# Minibinder mutations against ribonuclease HI

The target was ribonuclease HI from an unclassified Curtobacterium.

Target sequence: MTSASQTTPDGRIIVATDGSANPNPGPAGWAWYVSASCWAAGGARNSTNNRAELAAVLNLLRATAGTGARLHILIDSKYVLGIMGGNNASKNTDLVATLRAEMTGRDITTEWVKGHRGNTLNEGADQRCGDASAAARRGTAVPTGPGWTL

Starting binder sequence: QEEEQEEAEDEMQAAGERLQADPEARRLLREANRLQPGAIEFELLDPEYTFEERVEKLKEFIRKNRQ

Structure prediction before any mutation:
Amino acid sequence: MTSASQTTPDGRIIVATDGSANPNPGPAGWAWYVSASCWAAGGARNSTNNRAELAAVLNLLRATAGTGARLHILIDSKYVLGIMGGNNASKNTDLVATLRAEMTGRDITTEWVKGHRGNTLNEGADQRCGDASAAARRGTAVPTGPGWTL
Amino acid sequence: QEEEQEEAEDEMQAAGERLQADPEARRLLREANRLQPGAIEFELLDPEYTFEERVEKLKEFIRKNRQ
């Protein structure tokens, strides 16, 4: 059952993020996923892989702002991990600046995960991200999820 | 391939910068994100929208999501 949240030994809520565009640039989706009852996603007809990946983390941080939640974020994008770790950004500077502002004062850790390796949370995020991008491609309503319910 | 991604990202960045530079658009974005975090901003930056279309979509989103 994946309806309950998972935590690290030190009490961080474990959340997976995912973003993709196929083709790239093109129809895109992003998602963050804690459990079947706690997730969100969005889509756009035209975006990029990297912007979708940034959006997933940004929107997780927005949804949890002011809640006091301590997060451990599973990320399968080395690009996003680098940005969160302070790498220079020559592109997407609008989103990077916003993401870094949302990170200020937050208690966050990250972990790189290789996608499609059976991690249940990553698979949950991947499915919702894919559903969002497919809806965006068709021009139909994107399934956006219940949001942060913890 | 990479050139297409870079061109698209330049356009999306410019769209985002324009929304942030306009005091009313910035206020509407903040309200939209308060009502439903992340629900509209990603779509809004699609480079095929004009600035005016983005503002109108924000207003409609806010109206639809308020009591």
């Amino acid at each position: 059952m994946t309806s309950a949240s998972q935590t690290t030994p030190d009490g961080r809520i474990i959340v997976a993020t995912d973003g993709s565009a196929n083709p790239n640039p093109g129809p895109a989706g992003w998602a963050w996923y804690v459990s079947a009852s706690c997730w969100a996603a969005g889509g756009a007809r035209n975006s990029t892989n990297n912007r979708a990946e940034l959006a997933a983390v940004l929107n997780l941080l927005r949804a949890t702002a002011g809640t006091g939640a301590r997060l451990h974020i599973l990320i399968d994008s080395k690009y996003v991990l680098g940005i969160m770790g302070g790498n220079n950004a020559s592109k997407n500077t609008d989103l990077v600046a916003t993401l870094r502002a949302e990170m200020t004062g937050r208690d966050i850790t990250t972990e790189w995960v290789k996608g499609h390796r059976g991690n249940t949370l990553n698979e949950g995020a991947d499915q919702r991200c894919g559903d969002a991008s497919a809806a965006a491609r068709r021009g139909t309503a994107v399934p956006t999820g219940p949001g942060w319910t913890l | 391939q990479e050139e297409e991604q870079e061109e698209a990202e330049d356009e999306m960045q410019a769209a985002g910068e324009r929304l942030q530079a306009d005091p009313e658009a910035r206020r509407l974005l903040r309200e939209a994100n308060r009502l439903q975090p992340g629900a509209i901003e990603f779509e809004l930056l699609d480079p095929e929208y004009t600035f005016e279309e983005r503002v109108e979509k924000l207003k409609e989103f806010i109206r639809k999501n308020r009591q």

All structures and binding effects described here were computed, and would need experiments to confirm them.

## Glu9Tyr

If Glu9Tyr were made in the starting binder, binding would probably be severely compromised. Glu9, in the first helix, had hydrogen-bonded to the target's Thr48 and rested against Arg51 and Asn92. With tyrosine, the binder could not be placed reliably, which suggested that a bulky ring did not suit this polar site.

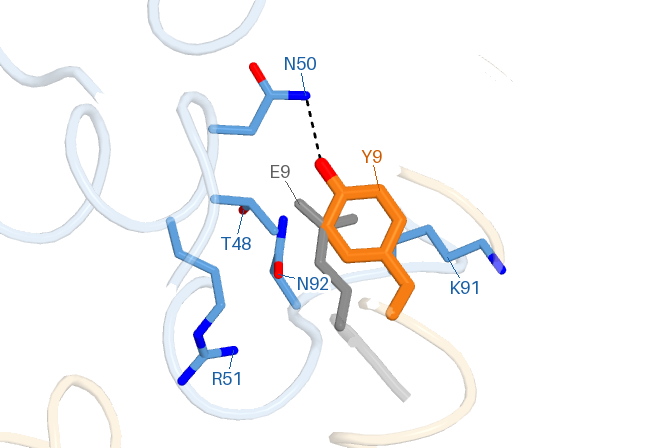
Glu9Tyr near the target's Thr48, Arg51 and Asn92, with the old side chain in gray, the new one in orange and target residues in blue. In every panel, a dashed line is a polar contact in that particular model; some don't hold up in repeat predictions, and the text doesn't count them.

## Glu41Gly

The Glu41Gly mutant was predicted to bind more tightly than the starting binder, and became the best design so far. Glu41, in the third helix, had formed a salt bridge with the target's Arg62. Glycine gave that up and hydrogen-bonded through its backbone to the target's Arg51.

The first helix's contacts changed too. The binder's Gln5 gained hydrogen bonds to the backbone of the target's Asn49 and Asn50, while its Glu4, Glu6 and Glu9 lost contact with the target's Pro25, Lys91 and Arg51, respectively. Removing the long side chain seemed to let the binder settle differently.

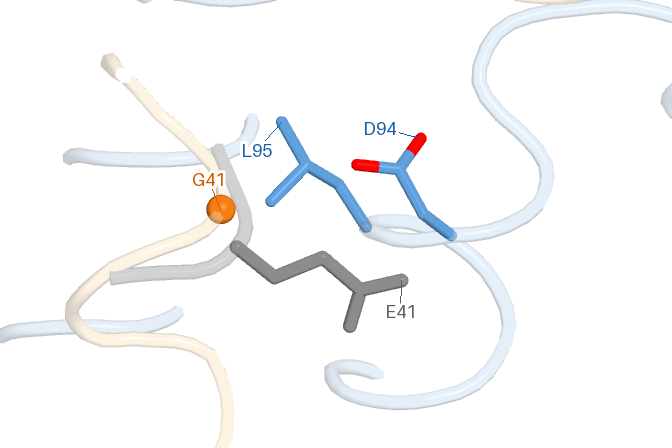
Glu41Gly near the target's Asp94 and Leu95, with the old binder superimposed on the new pose.

## Gly16Tyr

Gly16Tyr, added to that design, yielded a tighter binder in the predictions and was carried forward. Gly16, in the first helix, had made no lasting contact with the target, whereas tyrosine reached the target's Asp94. The added contact may explain the gain, and replacing a flexible glycine may also have steadied the helix. The best design so far now held both Glu41Gly and Gly16Tyr.

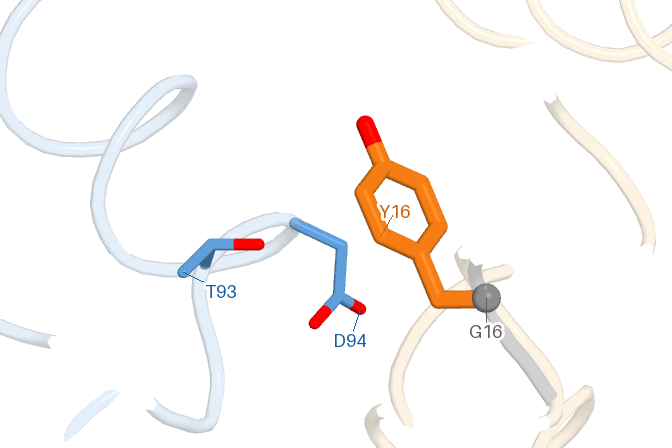
Gly16Tyr beside the target's Thr93 and Asp94.

## Gly38Ser

When Gly38Ser was introduced, the computed verdict was impaired binding. Gly38, in the loop before the third helix, had only grazed the target's Leu58 and Thr98. Serine lay against Leu58 and hydrogen-bonded to the target's Asn59, but the binder's neighboring Pro37 lost the target's Glu102. Even a small side chain may have disturbed how the loop sat.

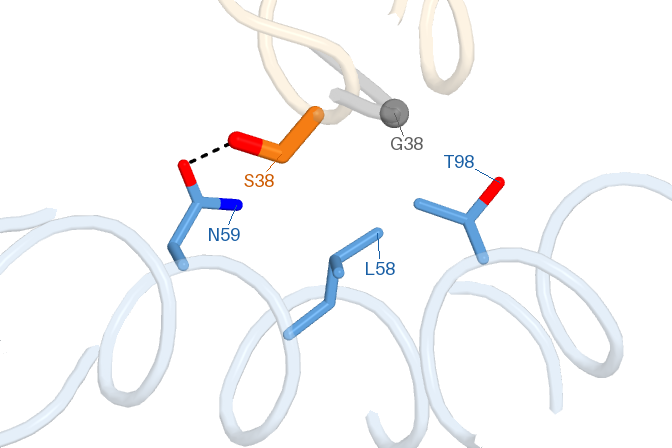
Gly38Ser with the target's Leu58, Asn59 and Thr98.

## Ala8Glu

Predicted binding after Ala8Glu was much weaker. Ala8, in the first helix, had rested on the target's Pro25. Glutamate kept that contact, reached the target's Thr48 and hydrogen-bonded to Asn46, and the binder's Glu6 gained a backbone hydrogen bond to the target's Lys91. However, the binder's Met12 and Phe42 lost the target's Ser47 and Ala28, respectively. The new polar contacts apparently came at the expense of the existing fit.

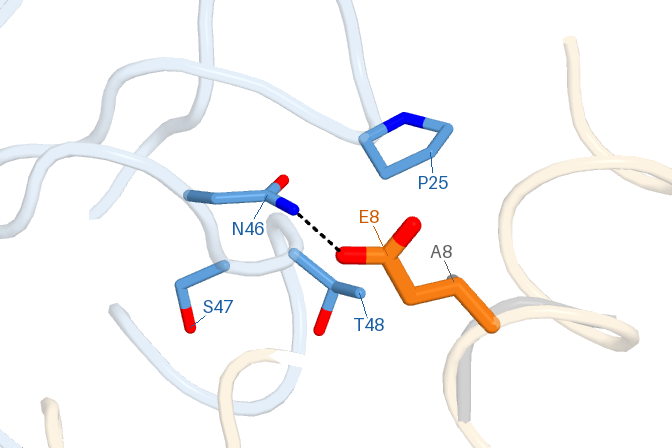
Ala8Glu among the target's Pro25, Asn46, Ser47 and Thr48.

## Met12Gln

Benchmarked against the best design so far, Met12Gln ranked far lower for predicted binding. Met12, in the first helix, had nestled against the target's Ser47 and Thr48. Glutamine only skimmed these and nearby Asn46 and Arg51, and a new contact between the binder's Glu4 and the target's Pro25 did not compensate. Though similar in length, the polar amide probably could not reproduce methionine's close, nonpolar fit.

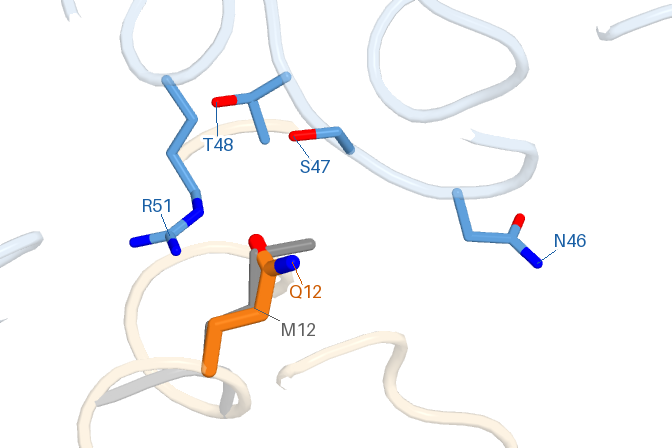
Met12Gln with the target's Asn46, Ser47, Thr48 and Arg51.

## Glu4Gln

If Glu4Gln were made, binding would probably be much the same, so the mutation was not kept. Both side chains, near the start of the first helix, merely brushed the target's Asn24 and Pro25. The negative charge appeared to matter little at this edge of the interface.

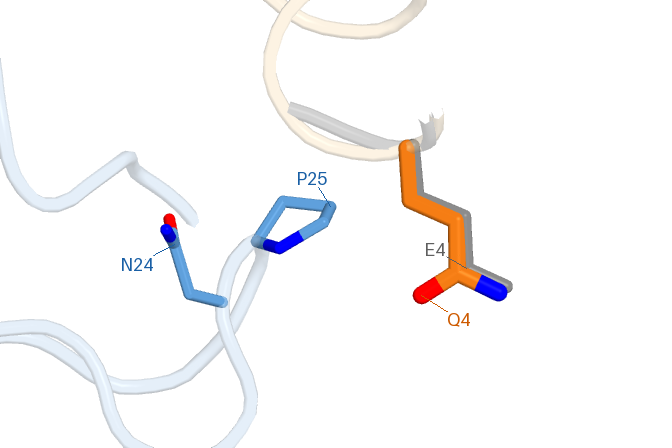
Glu4Gln near the target's Asn24 and Pro25.

## Glu48Ser

The Glu48Ser mutant was expected to bind about as well as the best design so far, which stayed in place. Glu48, in the loop after the third helix, had made only glancing contact with the target's Asn46, and serine made no consistent contact. Shortening it presumably removed little of value.

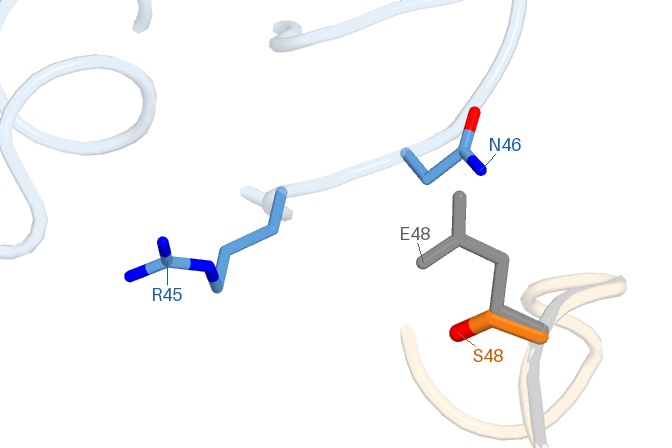
Glu48Ser near the target's Arg45 and Asn46.

## Gln5Asn

Gln5Asn yielded a looser binder in the predictions. Gln5, in the first helix, had hydrogen-bonded to the target's Asn24 and to the backbone of Asn49 and Asn50, while lying against Thr48. Asparagine held on to Asn24 alone, and the binder's Glu9 also lost the target's Asn92. The same amide on a chain one carbon shorter seemed unable to span the site.

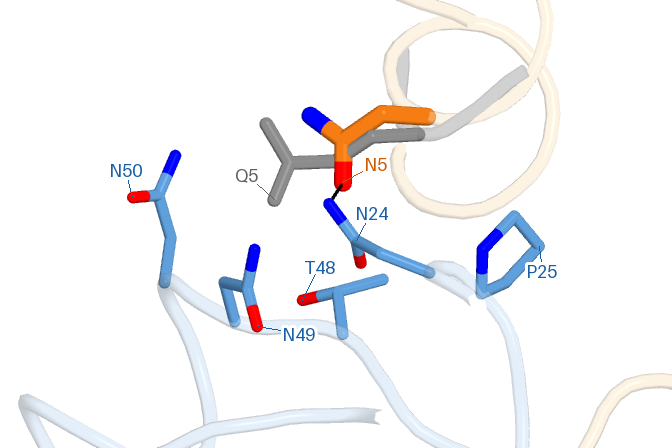
Gln5Asn with the target's Asn24, Thr48, Asn49 and Asn50.

## Glu9Arg

With Glu9Arg, the computed verdict was a large loss of binding. In the best design so far, Glu9 had hydrogen-bonded to the target's Thr48 and lain against Asn92. Arginine, like tyrosine, left no dependable binding pose. Both were larger than glutamate and lacked its carboxylate, so size, the loss of an acid near the target's Arg51 and Lys91, or both could have been responsible.

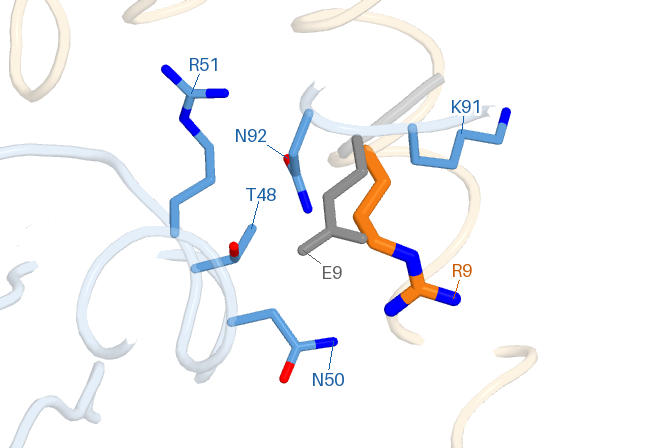
Glu9Arg among the target's Thr48, Arg51, Lys91 and Asn92.

## Glu4Met

Modelled binding after Glu4Met was about the same, and glutamate was retained. Methionine settled against the target's Pro25, which Glu4 had only grazed. A nonpolar chain is a reasonable partner for a proline ring, but this peripheral contact seemed to add little. Together with Glu4Gln, it marked the position as tolerant.

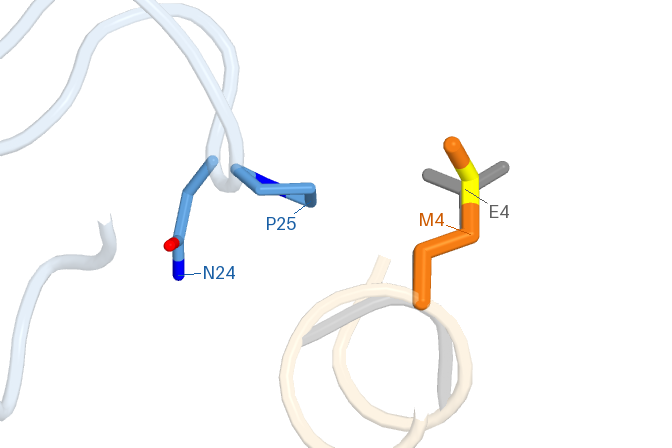
Glu4Met beside the target's Asn24 and Pro25.

## Gly41Asp

Set against the best design so far, Gly41Asp ranked about equally for predicted binding and was not adopted. Aspartate preserved glycine's backbone hydrogen bond to the target's Arg51 and added contacts with Asp94 and Leu95. It also brought a negative charge close to that of Asp94, and the binder's Phe42 lost the target's Ala28, so gains and costs may have cancelled. Since this acid was tolerated, the original glutamate's drawback was more plausibly its length than its charge.

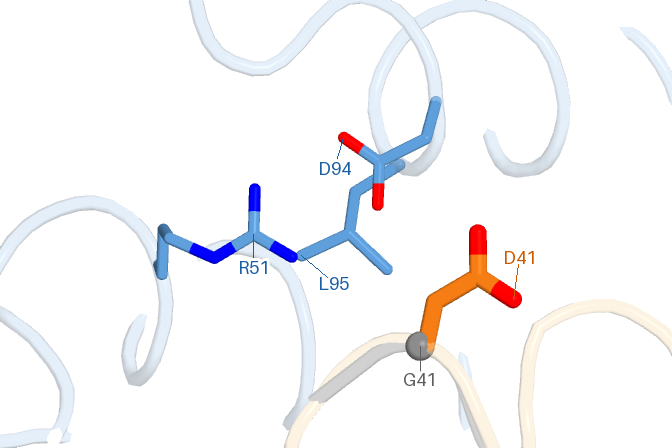
Gly41Asp with the target's Arg51, Asp94 and Leu95.

## Gln36Arg

If Gln36Arg were made, binding would probably suffer. Gln36, in the loop after the second helix, had lightly touched the target's Arg62. Arginine put a positive charge beside that residue, and the binder's Pro37 lost its own contact with Arg62. Repulsion between the arginines was the likely cause.

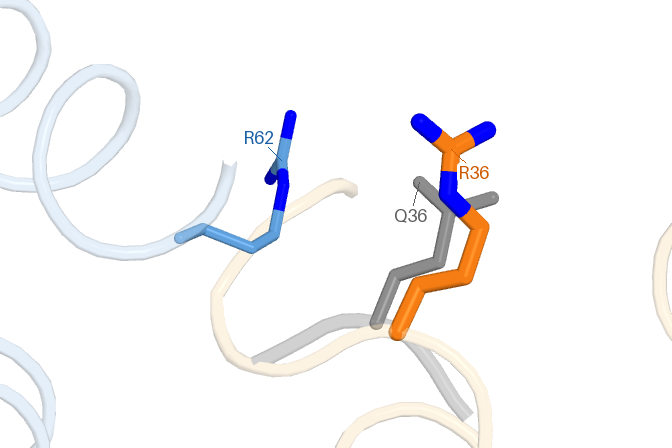
Gln36Arg next to the target's Arg62.

## Gly38Asn

The Gly38Asn mutant was predicted to bind far less tightly than the best design so far. Asparagine pressed against the target's Leu58, which glycine had only skimmed. As with serine, the binder's Pro37 lost the target's Glu102, and this time its Phe42 also lost the target's Ala28. A displaced loop again seemed plausible, though the contacts did not fully explain the size of the drop.

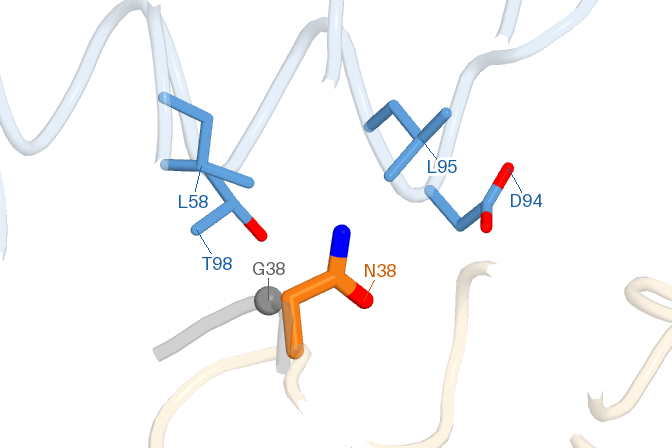
Gly38Asn among the target's Leu58, Asp94, Leu95 and Thr98.

## Ala8Arg

Ala8Arg yielded a binder computed to be roughly equivalent to the best design so far, and was not kept. Arginine retained alanine's contact with the target's Pro25 and added Thr48, while the binder's Glu4 also reached Pro25. Unlike glutamate, it left the binder's Met12 against the target's Ser47. The position could therefore accept a long side chain, perhaps provided that it spared its neighbors' contacts.

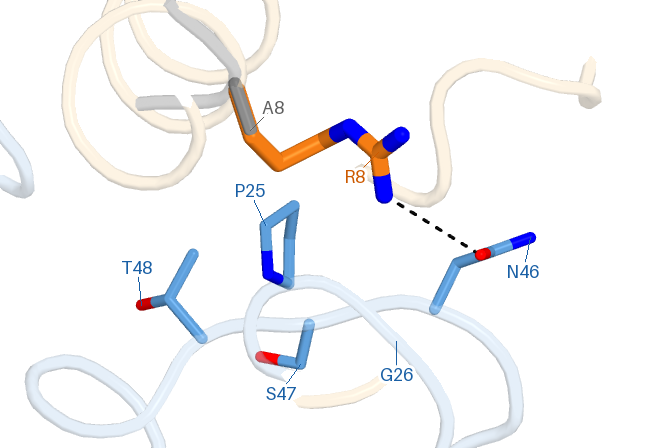
Ala8Arg with the target's Pro25, Asn46, Ser47 and Thr48.

## Gly38Met

When Gly38Met was introduced, the predicted result was impaired binding. Methionine reached past glycine's faint contacts to lie against the target's Leu58 and Leu95, a good chemical match, and the binder's Glu43 gained the target's Ala44. Yet the binder's Pro37 again lost the target's Glu102. Polar and nonpolar replacements shared that loss, suggesting that the loop needed glycine's small size or backbone freedom.

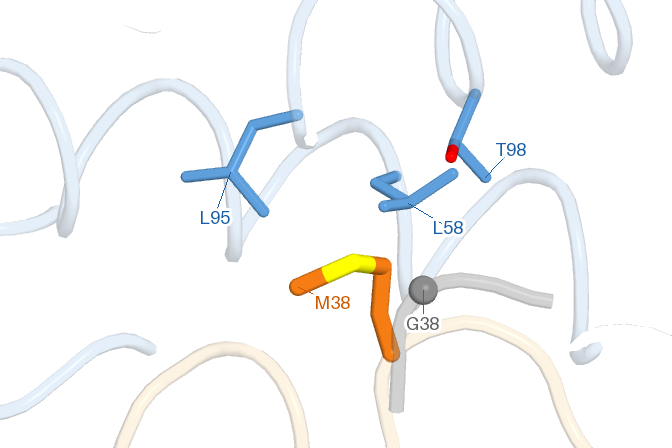
Gly38Met with the target's Leu58, Leu95 and Thr98.

## Ala8Phe

Computed binding after Ala8Phe was weaker. The ring extended alanine's contact with the target's Pro25 to Asn46, Ser47 and Thr48, but the binder's Met12 lost Ser47. Glutamate had caused the same loss, whereas arginine had not. Encroaching on Met12, one helical turn away, appeared to cost more than the extra contact returned.

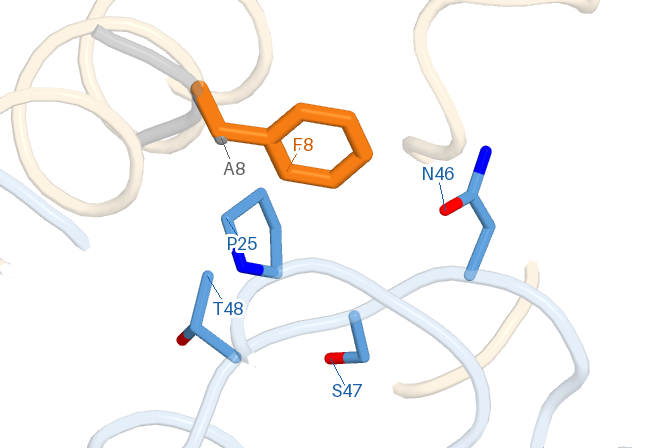
Ala8Phe among the target's Pro25, Asn46, Ser47 and Thr48.

## Asp46Glu

Compared with the best design so far, Asp46Glu ranked far lower for predicted binding. Asp46, in the loop after the third helix, had lain against the target's Asn46 and hydrogen-bonded to it. Glutamate bonded instead to the backbone of the target's Arg45. The binder's Pro47 and Glu48 took up contact with Asn46, while its Phe42 lost the target's Ala28. With charge unchanged, the extra carbon had probably pushed the loop out of register.

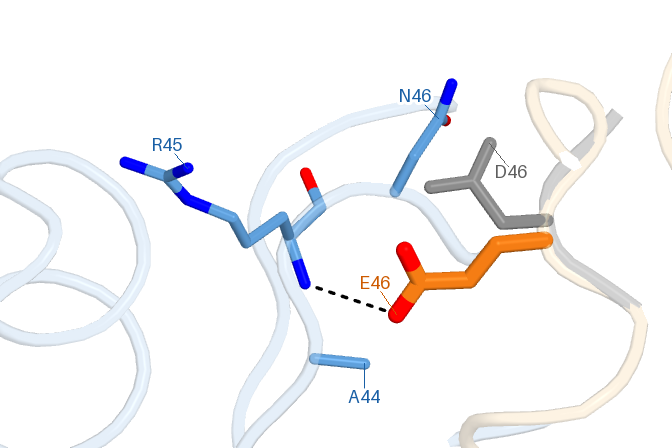
Asp46Glu beside the target's Ala44, Arg45 and Asn46.

## Gly41Ser

If Gly41Ser were made, binding would probably be essentially unchanged, so glycine stayed. Serine kept the backbone hydrogen bond to the target's Arg51 and added a contact with Leu95. Glycine, aspartate and serine all made that bond and fared alike, suggesting that a short residue was enough here.

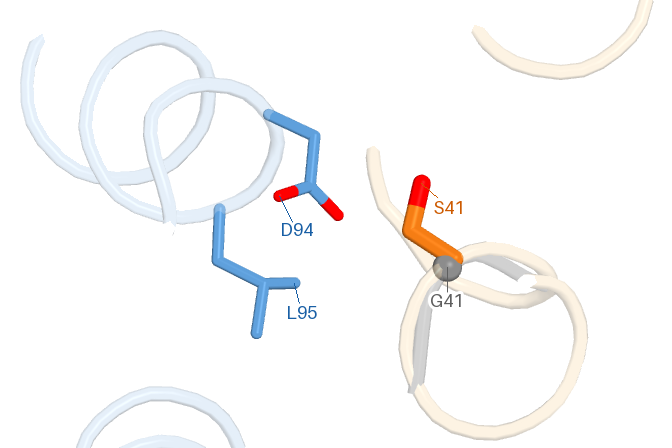
Gly41Ser near the target's Asp94 and Leu95.

## The final design

The best design overall carried Glu41Gly and Gly16Tyr. It was predicted to bind far better than the starting binder, and its interface was modelled with confidence.

Final binder sequence: QEEEQEEAEDEMQAAYERLQADPEARRLLREANRLQPGAIGFELLDPEYTFEERVEKLKEFIRKNRQ

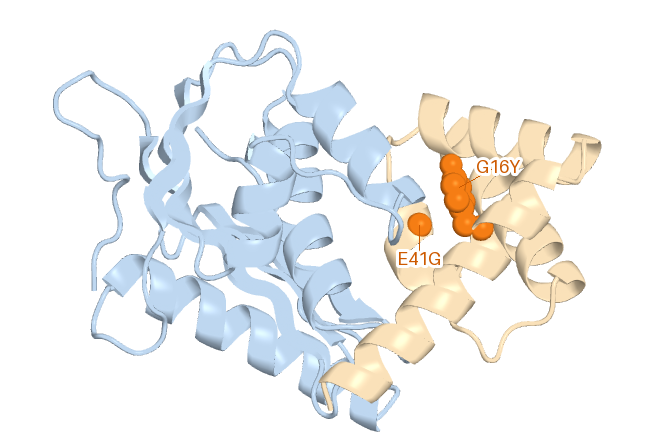
The final complex, with the target in pale blue, the binder in pale orange and side chains that differ from the start as orange spheres.

## What this target wants from a binder

Along the binder's first helix, the predictions favored Gln5 for its reach to the backbone of the target's Asn49 and Asn50, Glu9 for its hydrogen bond to the target's Thr48, and nonpolar Met12 against the target's Ser47 and Thr48. Tyrosine at 16 beside the target's Asp94 was preferred to glycine. Further along the binder, they favored glycine at 38, a short residue at 41 with its backbone bonded to the target's Arg51, and aspartate at 46 facing the target's Asn46.

Other binder residues supported the modelled interface but were never mutated, so their preferences remained untested. Phe42 sat among the target's Ala28, Trp30, Gly43, Ala44, Ser47, Arg51, Ala52 and Ala55. Asp10 formed a salt bridge with the target's Lys91, Gln13 hydrogen-bonded to the target's Asn92 and Thr93, and Pro37 met the target's Arg62 and Glu102.

The predictions argued against tyrosine or arginine at binder position 9, glutamine at 12, and glutamate or phenylalanine at 8, where alanine sufficed. They also disfavored a positive charge at 36, every side chain tried at 38, and shortening Gln5 or lengthening Asp46. Positions 4 and 48 accepted the changes tried without benefit. In general, the predictions favored added contacts only where the existing ones stayed in place or the binder as a whole settled better.